The target is a HigB family toxin of a type II toxin-antitoxin system.

Target sequence: MHIVTEKHLNGASEQYSEAAKEVAAWRKIAKAARWRNFLEVRQVFKDADDVGGYVIFNIRQNRYRLITIIHYSREKDGRSTEGHIYIRSFLTHKQYDNRANWDRGVPR

Starting nanobody, numbered sequentially along the chain rather than by an antibody scheme: EVQLVESGGGLVQAGGSLRLSCVASGITDDLYASAWYRQPPGNERDWVATIFFRSTNYADSVKGRFTVSRDNAKNTLYLQMNSLEPEDTATYYCWDFINKIWGQGTLVTVSS

Predicted starting complex, target first:
Amino acid sequence: MHIVTEKHLNGASEQYSEAAKEVAAWRKIAKAARWRNFLEVRQVFKDADDVGGYVIFNIRQNRYRLITIIHYSREKDGRSTEGHIYIRSFLTHKQYDNRANWDRGVPR
Amino acid sequence: EVQLVESGGGLVQAGGSLRLSCVASGITDDLYASAWYRQPPGNERDWVATIFFRSTNYADSVKGRFTVSRDNAKNTLYLQMNSLEPEDTATYYCWDFINKIWGQGTLVTVSS
């Protein structure tokens, strides 16, 4: 998958040092993946949610939420697209309760 | 150099149990993002189980029978397989998501 707005992942790792290792692991997995649908996402990330056009990942169990939009990989006429992941925000579980935060990067 | 080696495969009767091991060498990080896959004879490689840090996930066909675990001190990923069925017959592979490497595989044969 091609990751868009990687600056939010960098910001997340800087602001939440305890999440940095899992954010780095998530990034490596997502870059190497060619997910065709949400079921394939959940093979790797059991607790991922598909909510209102967002795909939400848990980082450090339930402490953080990584909010994304995914344009899945497609295969047509022998061609395969890489797919795209748009990083919308990285939130504490408390910040996640406010839908206004979901597109605001890494709130303070 | 990173290398994965599976072991613990063999012949077992239906209803039996096996524990597979996947030993990692040359890895500076633990096997915290890893999976088990299996390839039945004449078929494609299928996903079995994933471990991501403390989270585990299983294919529906193995839920409740198989358990993935990790021993960080030994750099070893385990797959405990209980209540084995003939349909579990396959070559089992471990996969490291971080280093993007496969093991060589270990054969499991379940007889009826």
């Amino acid at each position: 998958m091609h990751i868009v707005t990687e600056k939010h992942l960098n910001g997340a790792s800087e602001q939440y040092s305890e999440a940095a290792k899992e954010v780095a692991a998530w990034r490596k997995i997502a870059k190497a993946a060619r997910w065709r649908n949400f079921l394939e996402v959940r093979q790797v990330f059991k607790d991922a949610d598909d909510v209102g056009g967002y795909v939400i990942f848990n980082i450090r169990q339930n402490r953080y939420r990584l909010i994304t939009i995914i344009h899945y990989s497609r295969e047509k006429d022998g061609r395969s697209t890489e797919g795209h992941i748009y990083i919308r925000s990285f939130l504490t579980h408390k910040q996640y309760d406010n839908r206004a935060n979901w597109d605001r990067g890494v709130p303070r | 150099e990173v290398q994965l080696v599976e072991s613990g495969g063999g012949l077992v009767q239906a209803g039996g149990s096996l524990r597979l091991s996947c030993v990692a060498s040359g890895i500076t990080d633990d096997l915290y993002a890893s999976a088990w896959y299996r390839q039945p004879p004449g078929n494609e490689r299928d996903w079995v189980a994933t471990i991501f840090f403390r989270s585990t996930n299983y294919a529906d066909s193995v839920k409740g029978r198989f358990t993935v675990s990790r021993d960080n001190a030994k750099n070893t990923l385990y797959l405990q397989m209980n209540s084995l069925e003939p349909e579990d017959t396959a070559t089992y592979y471990c996969w490291d998501f971080i280093n993007k490497i496969w093991g060589q595989g270990t054969l499991v044969t379940v007889s009826s």

All structures and effects on binding described here are inferred by computation, and none has been observed experimentally.

The first step applies Y32→N + T50→Y + I98→W to the nanobody, and predicted affinity falls sharply. In the starting design, Y32 of CDR1 rests against target K21, T50 of CDR2 touches target V44 and hydrogen-bonds to the backbone of target Q43, and I98 of CDR3 lies on target A25 and K28. The variant cannot be placed reliably on the toxin. Two side chains have grown considerably, so crowding is plausible, but this step cannot apportion the loss. The starting design remains the running best.

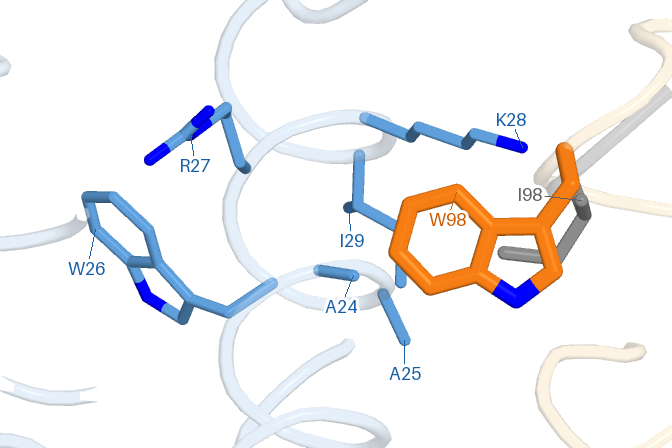
I98→W near target A25, K28 and I29, with the variant laid onto the earlier pose; the old side chain is gray, the new one orange and the target's residues blue. The close-ups each come from a single predicted structure, whose polar contacts are dashed; the text goes by what most predictions agree on, which may be fewer bonds.

With Y32→L alone, the nanobody is expected to be a weaker binder. Leucine meets target K21 just as tyrosine does, so the contacts do not explain the difference. In this setting the aliphatic side chain may cover the lysine's hydrocarbon stem less well than a flat ring. Y32 stays.

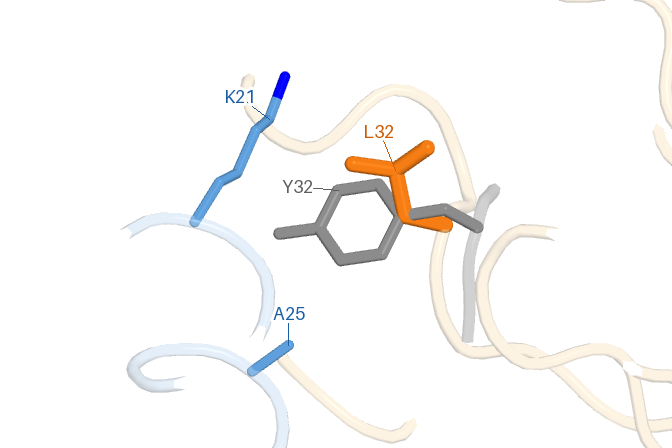
Y32→L beside target K21 and A25.

Next comes R54→L + N57→W, both in CDR2, and predicted affinity rises. Binder R54 touches target Q61 but brings its positive charge close to target R60; leucine keeps the contact without the likely repulsion. Binder N57 lies against target K46 and hydrogen-bonds to the backbone of target R42, whereas tryptophan gives up that bond and spreads across target K46 and D47.

Elsewhere, binder D29 gains a salt bridge to target K28, binder F52 reaches target E22, and framework W47 moves from target Q43 to K46, while binder T50 loses its hold on target Q43 and V44. Charge relief and the broader aromatic surface could each contribute. Both changes enter the running best.

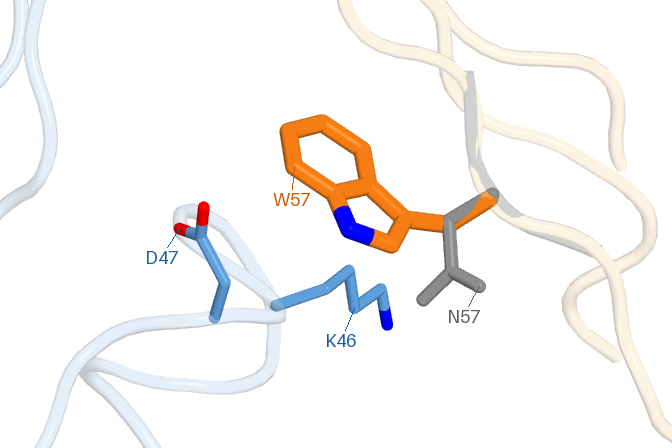
N57→W with target K46 and D47, the old binder laid onto the new pose.

L54→N leaves predicted affinity essentially unchanged. Asparagine preserves leucine's contact with target Q61, and a backbone hydrogen bond to that residue appears. Since a polar side chain serves as well as a nonpolar one, this position probably depends little on hydrophobic burial. The running best keeps L54.

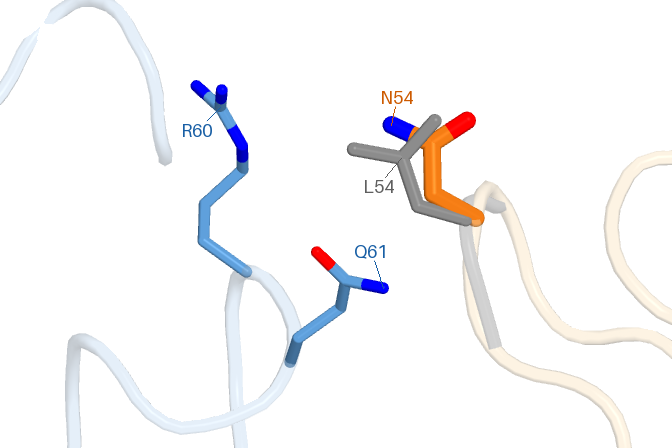
L54→N next to target R60 and Q61.

When I98→W is made by itself, the variant is expected to be a much weaker binder. Isoleucine now sits against A25, K28 and I29, along one face of a target helix, and with tryptophan no dependable complex is obtained. The rigid indole is probably too large for this space. It may also account for the outcome of the first step, although that does not clear the other changes made there. I98 is retained.

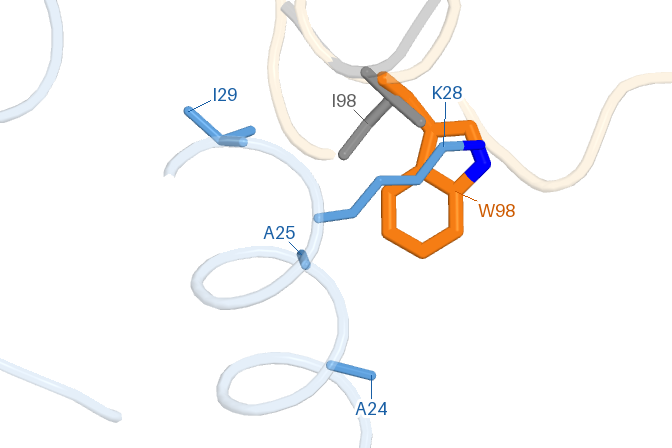
I98→W among target A24, A25, K28 and I29.

At the same position, I98→L raises predicted affinity. Leucine stays on target K28 and I29 but leaves A25. Around it, binder A33 reaches target I29, F52 reaches target W26 and F97 reaches target Q43, while binder F53, L54 and F97 lose contact with target A25, Q61 and I29, respectively. Leucine has the same volume as isoleucine but branches farther from the backbone, which may let its neighbours settle more favorably against the helix. L98 is carried forward.

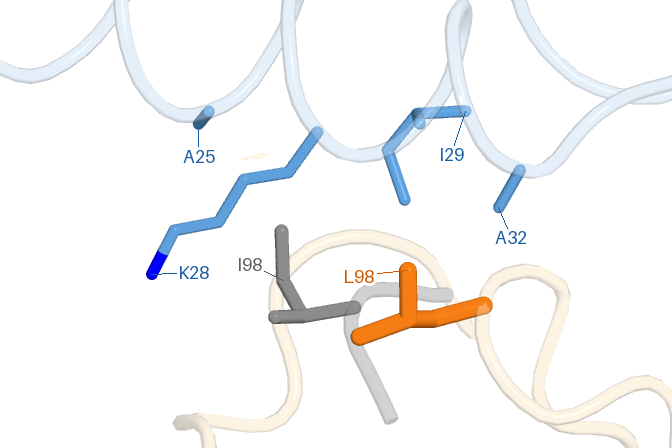
I98→L with target A25, K28, I29 and A32.

Predicted affinity drops steeply with L98→R. The leucine's contacts with target K28 and I29 give way to a complex whose arrangement is uncertain. Arginine would put a long, positively charged side chain beside a lysine and a hydrophobic residue, a poor match to either. Together with the tryptophan result, this suggests a site suited to medium-sized aliphatic side chains. L98 remains.

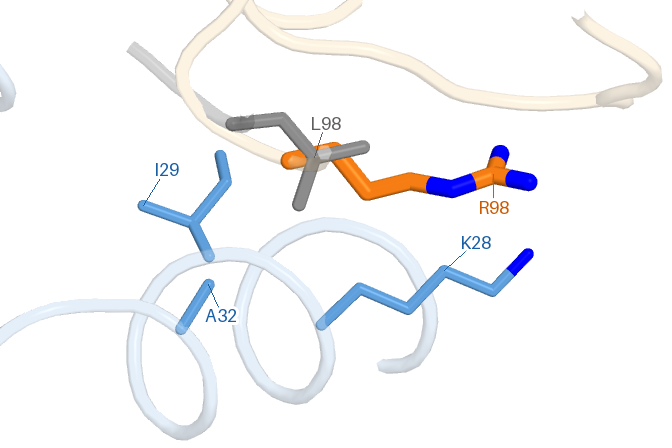
L98→R near target K28, I29 and A32.

F53→Q, in CDR2, yields what is expected to be a stronger binder. Phenylalanine lies against target K21 and E22, whereas glutamine contacts target E22 and A25. Binder Y32 also gains contacts with target K28 and I29. A flexible, neutral amide plausibly suits the charged surroundings better than a hydrophobic ring, though the benefit could equally come through the repositioned tyrosine. The running best now carries Q53.

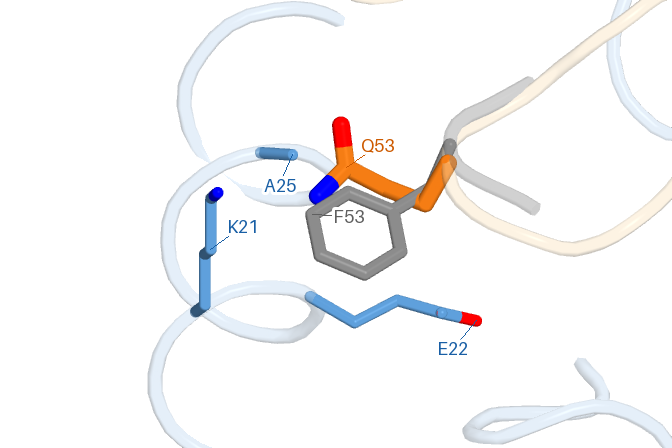
F53→Q beside target K21, E22 and A25.

The pair F52→I + K100→Y lowers predicted affinity greatly. Binder F52 spans E22, A25 and W26 on the target helix and F45 in a target loop, while K100 of CDR3 hydrogen-bonds to the backbone of target A32. No trustworthy placement emerges for the variant. Isoleucine may be unable to fill the space occupied by the ring, and tyrosine may disrupt the hydrogen bond, but the effects cannot be separated here. Neither change is kept.

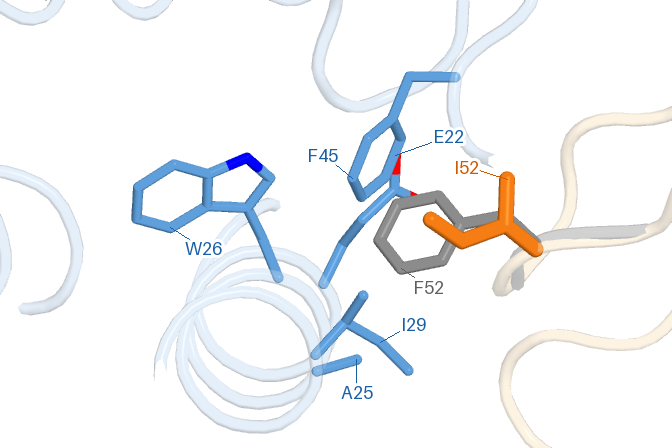
F52→I with target E22, A25, W26, I29 and F45, the variant laid onto the earlier pose.

F52→P + F97→Y is likewise expected to give a far weaker binder. The position of the nanobody becomes uncertain, so neither the contacts of F52 nor those of CDR3 residue F97, on target Q43 and V44, can be followed. Proline removes the aromatic ring and constrains the CDR2 backbone, while tyrosine adds a hydroxyl that may lack room or a partner. Either could be responsible, and the running best retains both phenylalanines.

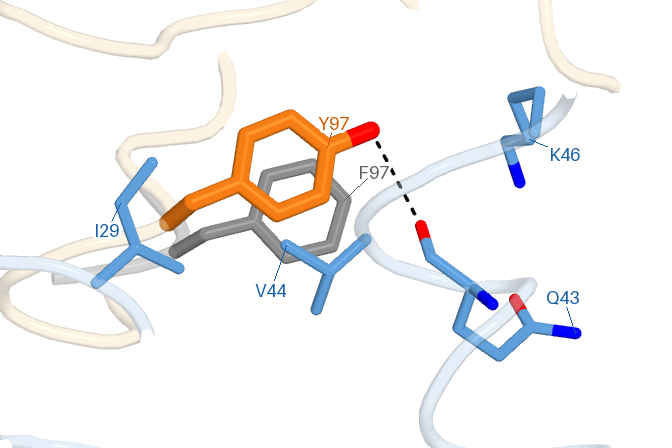
F97→Y near target I29, Q43, V44 and K46.

With F97→H, predicted affinity falls. Histidine still touches target V44 but no longer reaches Q43, and a new contact between binder T50 and target K46 does not compensate. The smaller, more polar ring is probably a poorer cover for this partly hydrophobic patch. F97 stays in place.

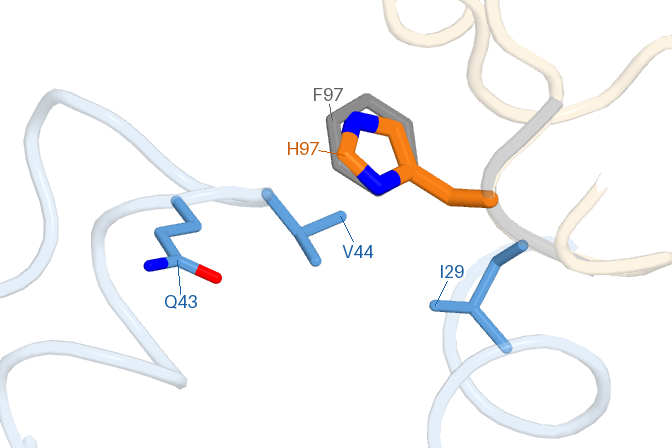
F97→H with target I29, Q43 and V44.

The single change F52→L causes a large fall in predicted affinity. Phenylalanine bridges target E22, A25, W26 and F45, but the leucine variant has no well-defined binding arrangement. Hydrophobicity alone therefore seems insufficient: the site probably needs the reach and flat face of a ring near the target's own aromatic residues. That reading also fits the variants containing isoleucine and proline. F52 is kept.

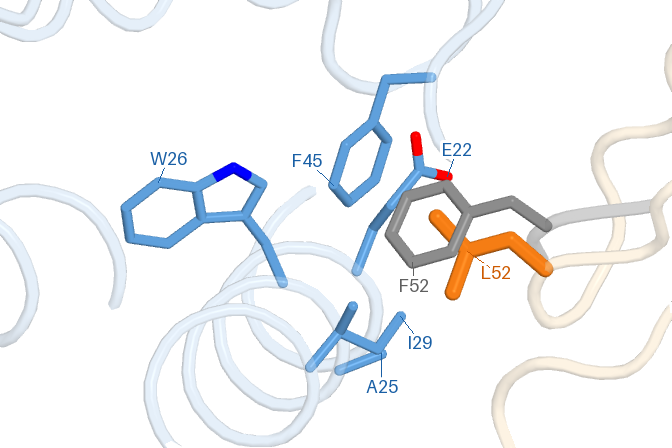
F52→L among target E22, A25, W26, I29 and F45.

After Q53→D, the nanobody is expected to be a much weaker binder. Glutamine touches target E22 and A25, whereas aspartate touches only E22 and sets a negative charge beside it. The whole nanobody shifts, with its Y32 leaving target K28 and I29 and its F52 leaving target A25. Repulsion is the likely cause, and it suggests that glutamine's suitability rests on being neutral as well as polar. The running best keeps Q53.

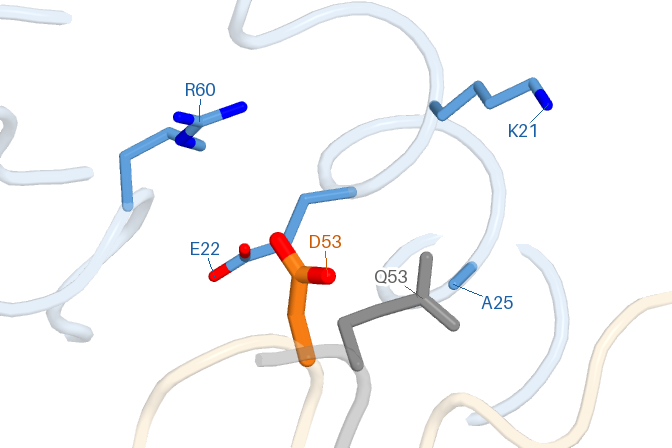
Q53→D with target K21, E22, A25 and R60.

L54→Y makes no appreciable difference to predicted affinity. By this stage leucine only grazes target E22, R60 and Q61. Tyrosine lies against R60, and a backbone hydrogen bond to Q61 forms. An aromatic ring is a reasonable neighbour for arginine, yet here, as with asparagine, added contact brings no evident gain. L54 stays in the running best.

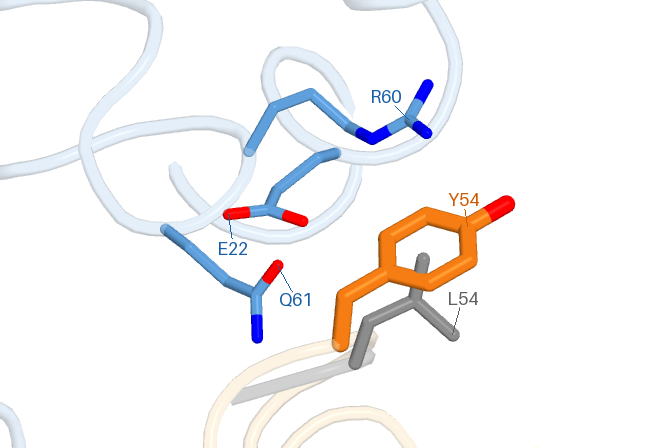
L54→Y near target E22, R60 and Q61.

Predicted affinity falls a long way with Y32→W. The tyrosine, which begins beside target K21, now rests on target A25, K28 and I29, and the tryptophan variant cannot be positioned with any assurance. The larger ring system may not fit between CDR1 and the helix, so aromatic character is evidently no guarantee at this position. Y32 is retained.

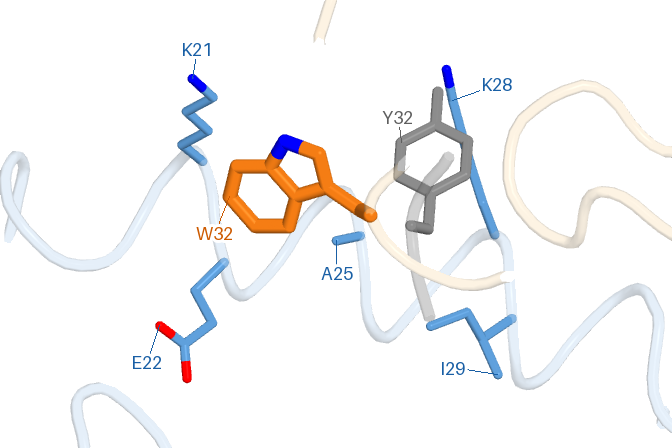
Y32→W with target K21, E22, A25, K28 and I29.

The combination D29→V + Y32→S + L54→Y is expected to be a stronger binder. Valine gives up the salt bridge from binder D29 to target K28 and makes no lasting contact. Serine only brushes target I29, where tyrosine covers A25, K28 and I29, and binder A33 also leaves I29. In exchange, binder L31 settles on target K21 and K28, and binder D30 forms a salt bridge with target K21. Binder Y54, unlike the loosely engaged leucine, lies against target R60 and Q61, with a backbone hydrogen bond to Q61.

Because L54→Y alone has no clear effect, the gain probably involves the CDR1 changes, although neither is isolated. A small residue at position 32 may give the loop room to present D30 and L31, room that leucine or tryptophan would not provide. All three changes are adopted.

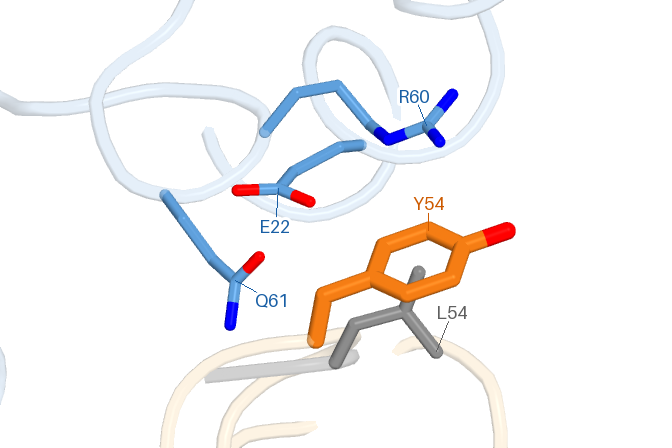
L54→Y beside target E22, R60 and Q61.

This design is the best overall. It differs from the start by D29→V + Y32→S + F53→Q + R54→Y + N57→W + I98→L, has a confidently modelled interface, and is expected to be a far stronger binder.

Final sequence: EVQLVESGGGLVQAGGSLRLSCVASGITVDLSASAWYRQPPGNERDWVATIFQYSTWYADSVKGRFTVSRDNAKNTLYLQMNSLEPEDTATYYCWDFLNKIWGQGTLVTVSS

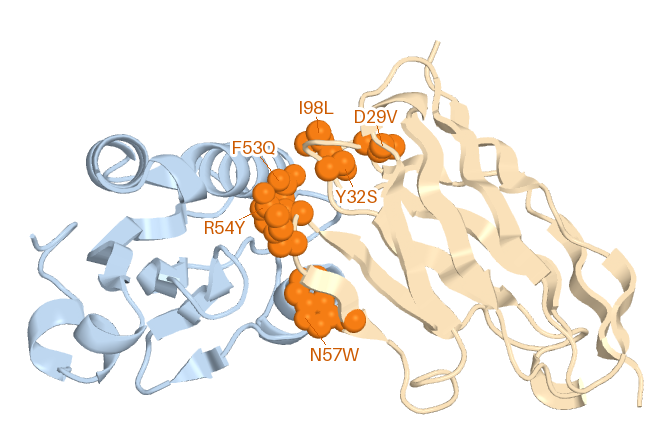
The whole final complex, with the target pale blue, the binder pale orange and the side chains that differ from the start shown as orange spheres.

The predictions favor a binder that fits closely against the target helix from K21 to A32 and extends onto the stretch from Q43 to D47. At the centre, they favor phenylalanine at binder position 52, against target A25, W26, I29 and F45; phenylalanine at 97, over target Q43 and V44; and leucine at 98, on target K28 and I29. Position 53 is best served by a neutral polar side chain beside target E22.

Around this core, the favored design places W57 on target F45, K46 and D47, framework W47 on target K46, and K100 at the backbone of target A32. In CDR1, L31 lies along the helix and D30 pairs with target K21, an arrangement that accompanies V29 and a small S32. The individual worth of these outer contacts is untested. Binder position 54, near target R60 and Q61, accepts varied uncharged side chains.

The predictions disfavor tryptophan at binder positions 32 and 98, leucine in place of Y32, and smaller substitutes for the rings at 52 and 97. They also argue against placing like charges together: aspartate at 53 beside target E22, arginine at 98 beside target K28 and, less certainly, arginine at 54 beside target R60.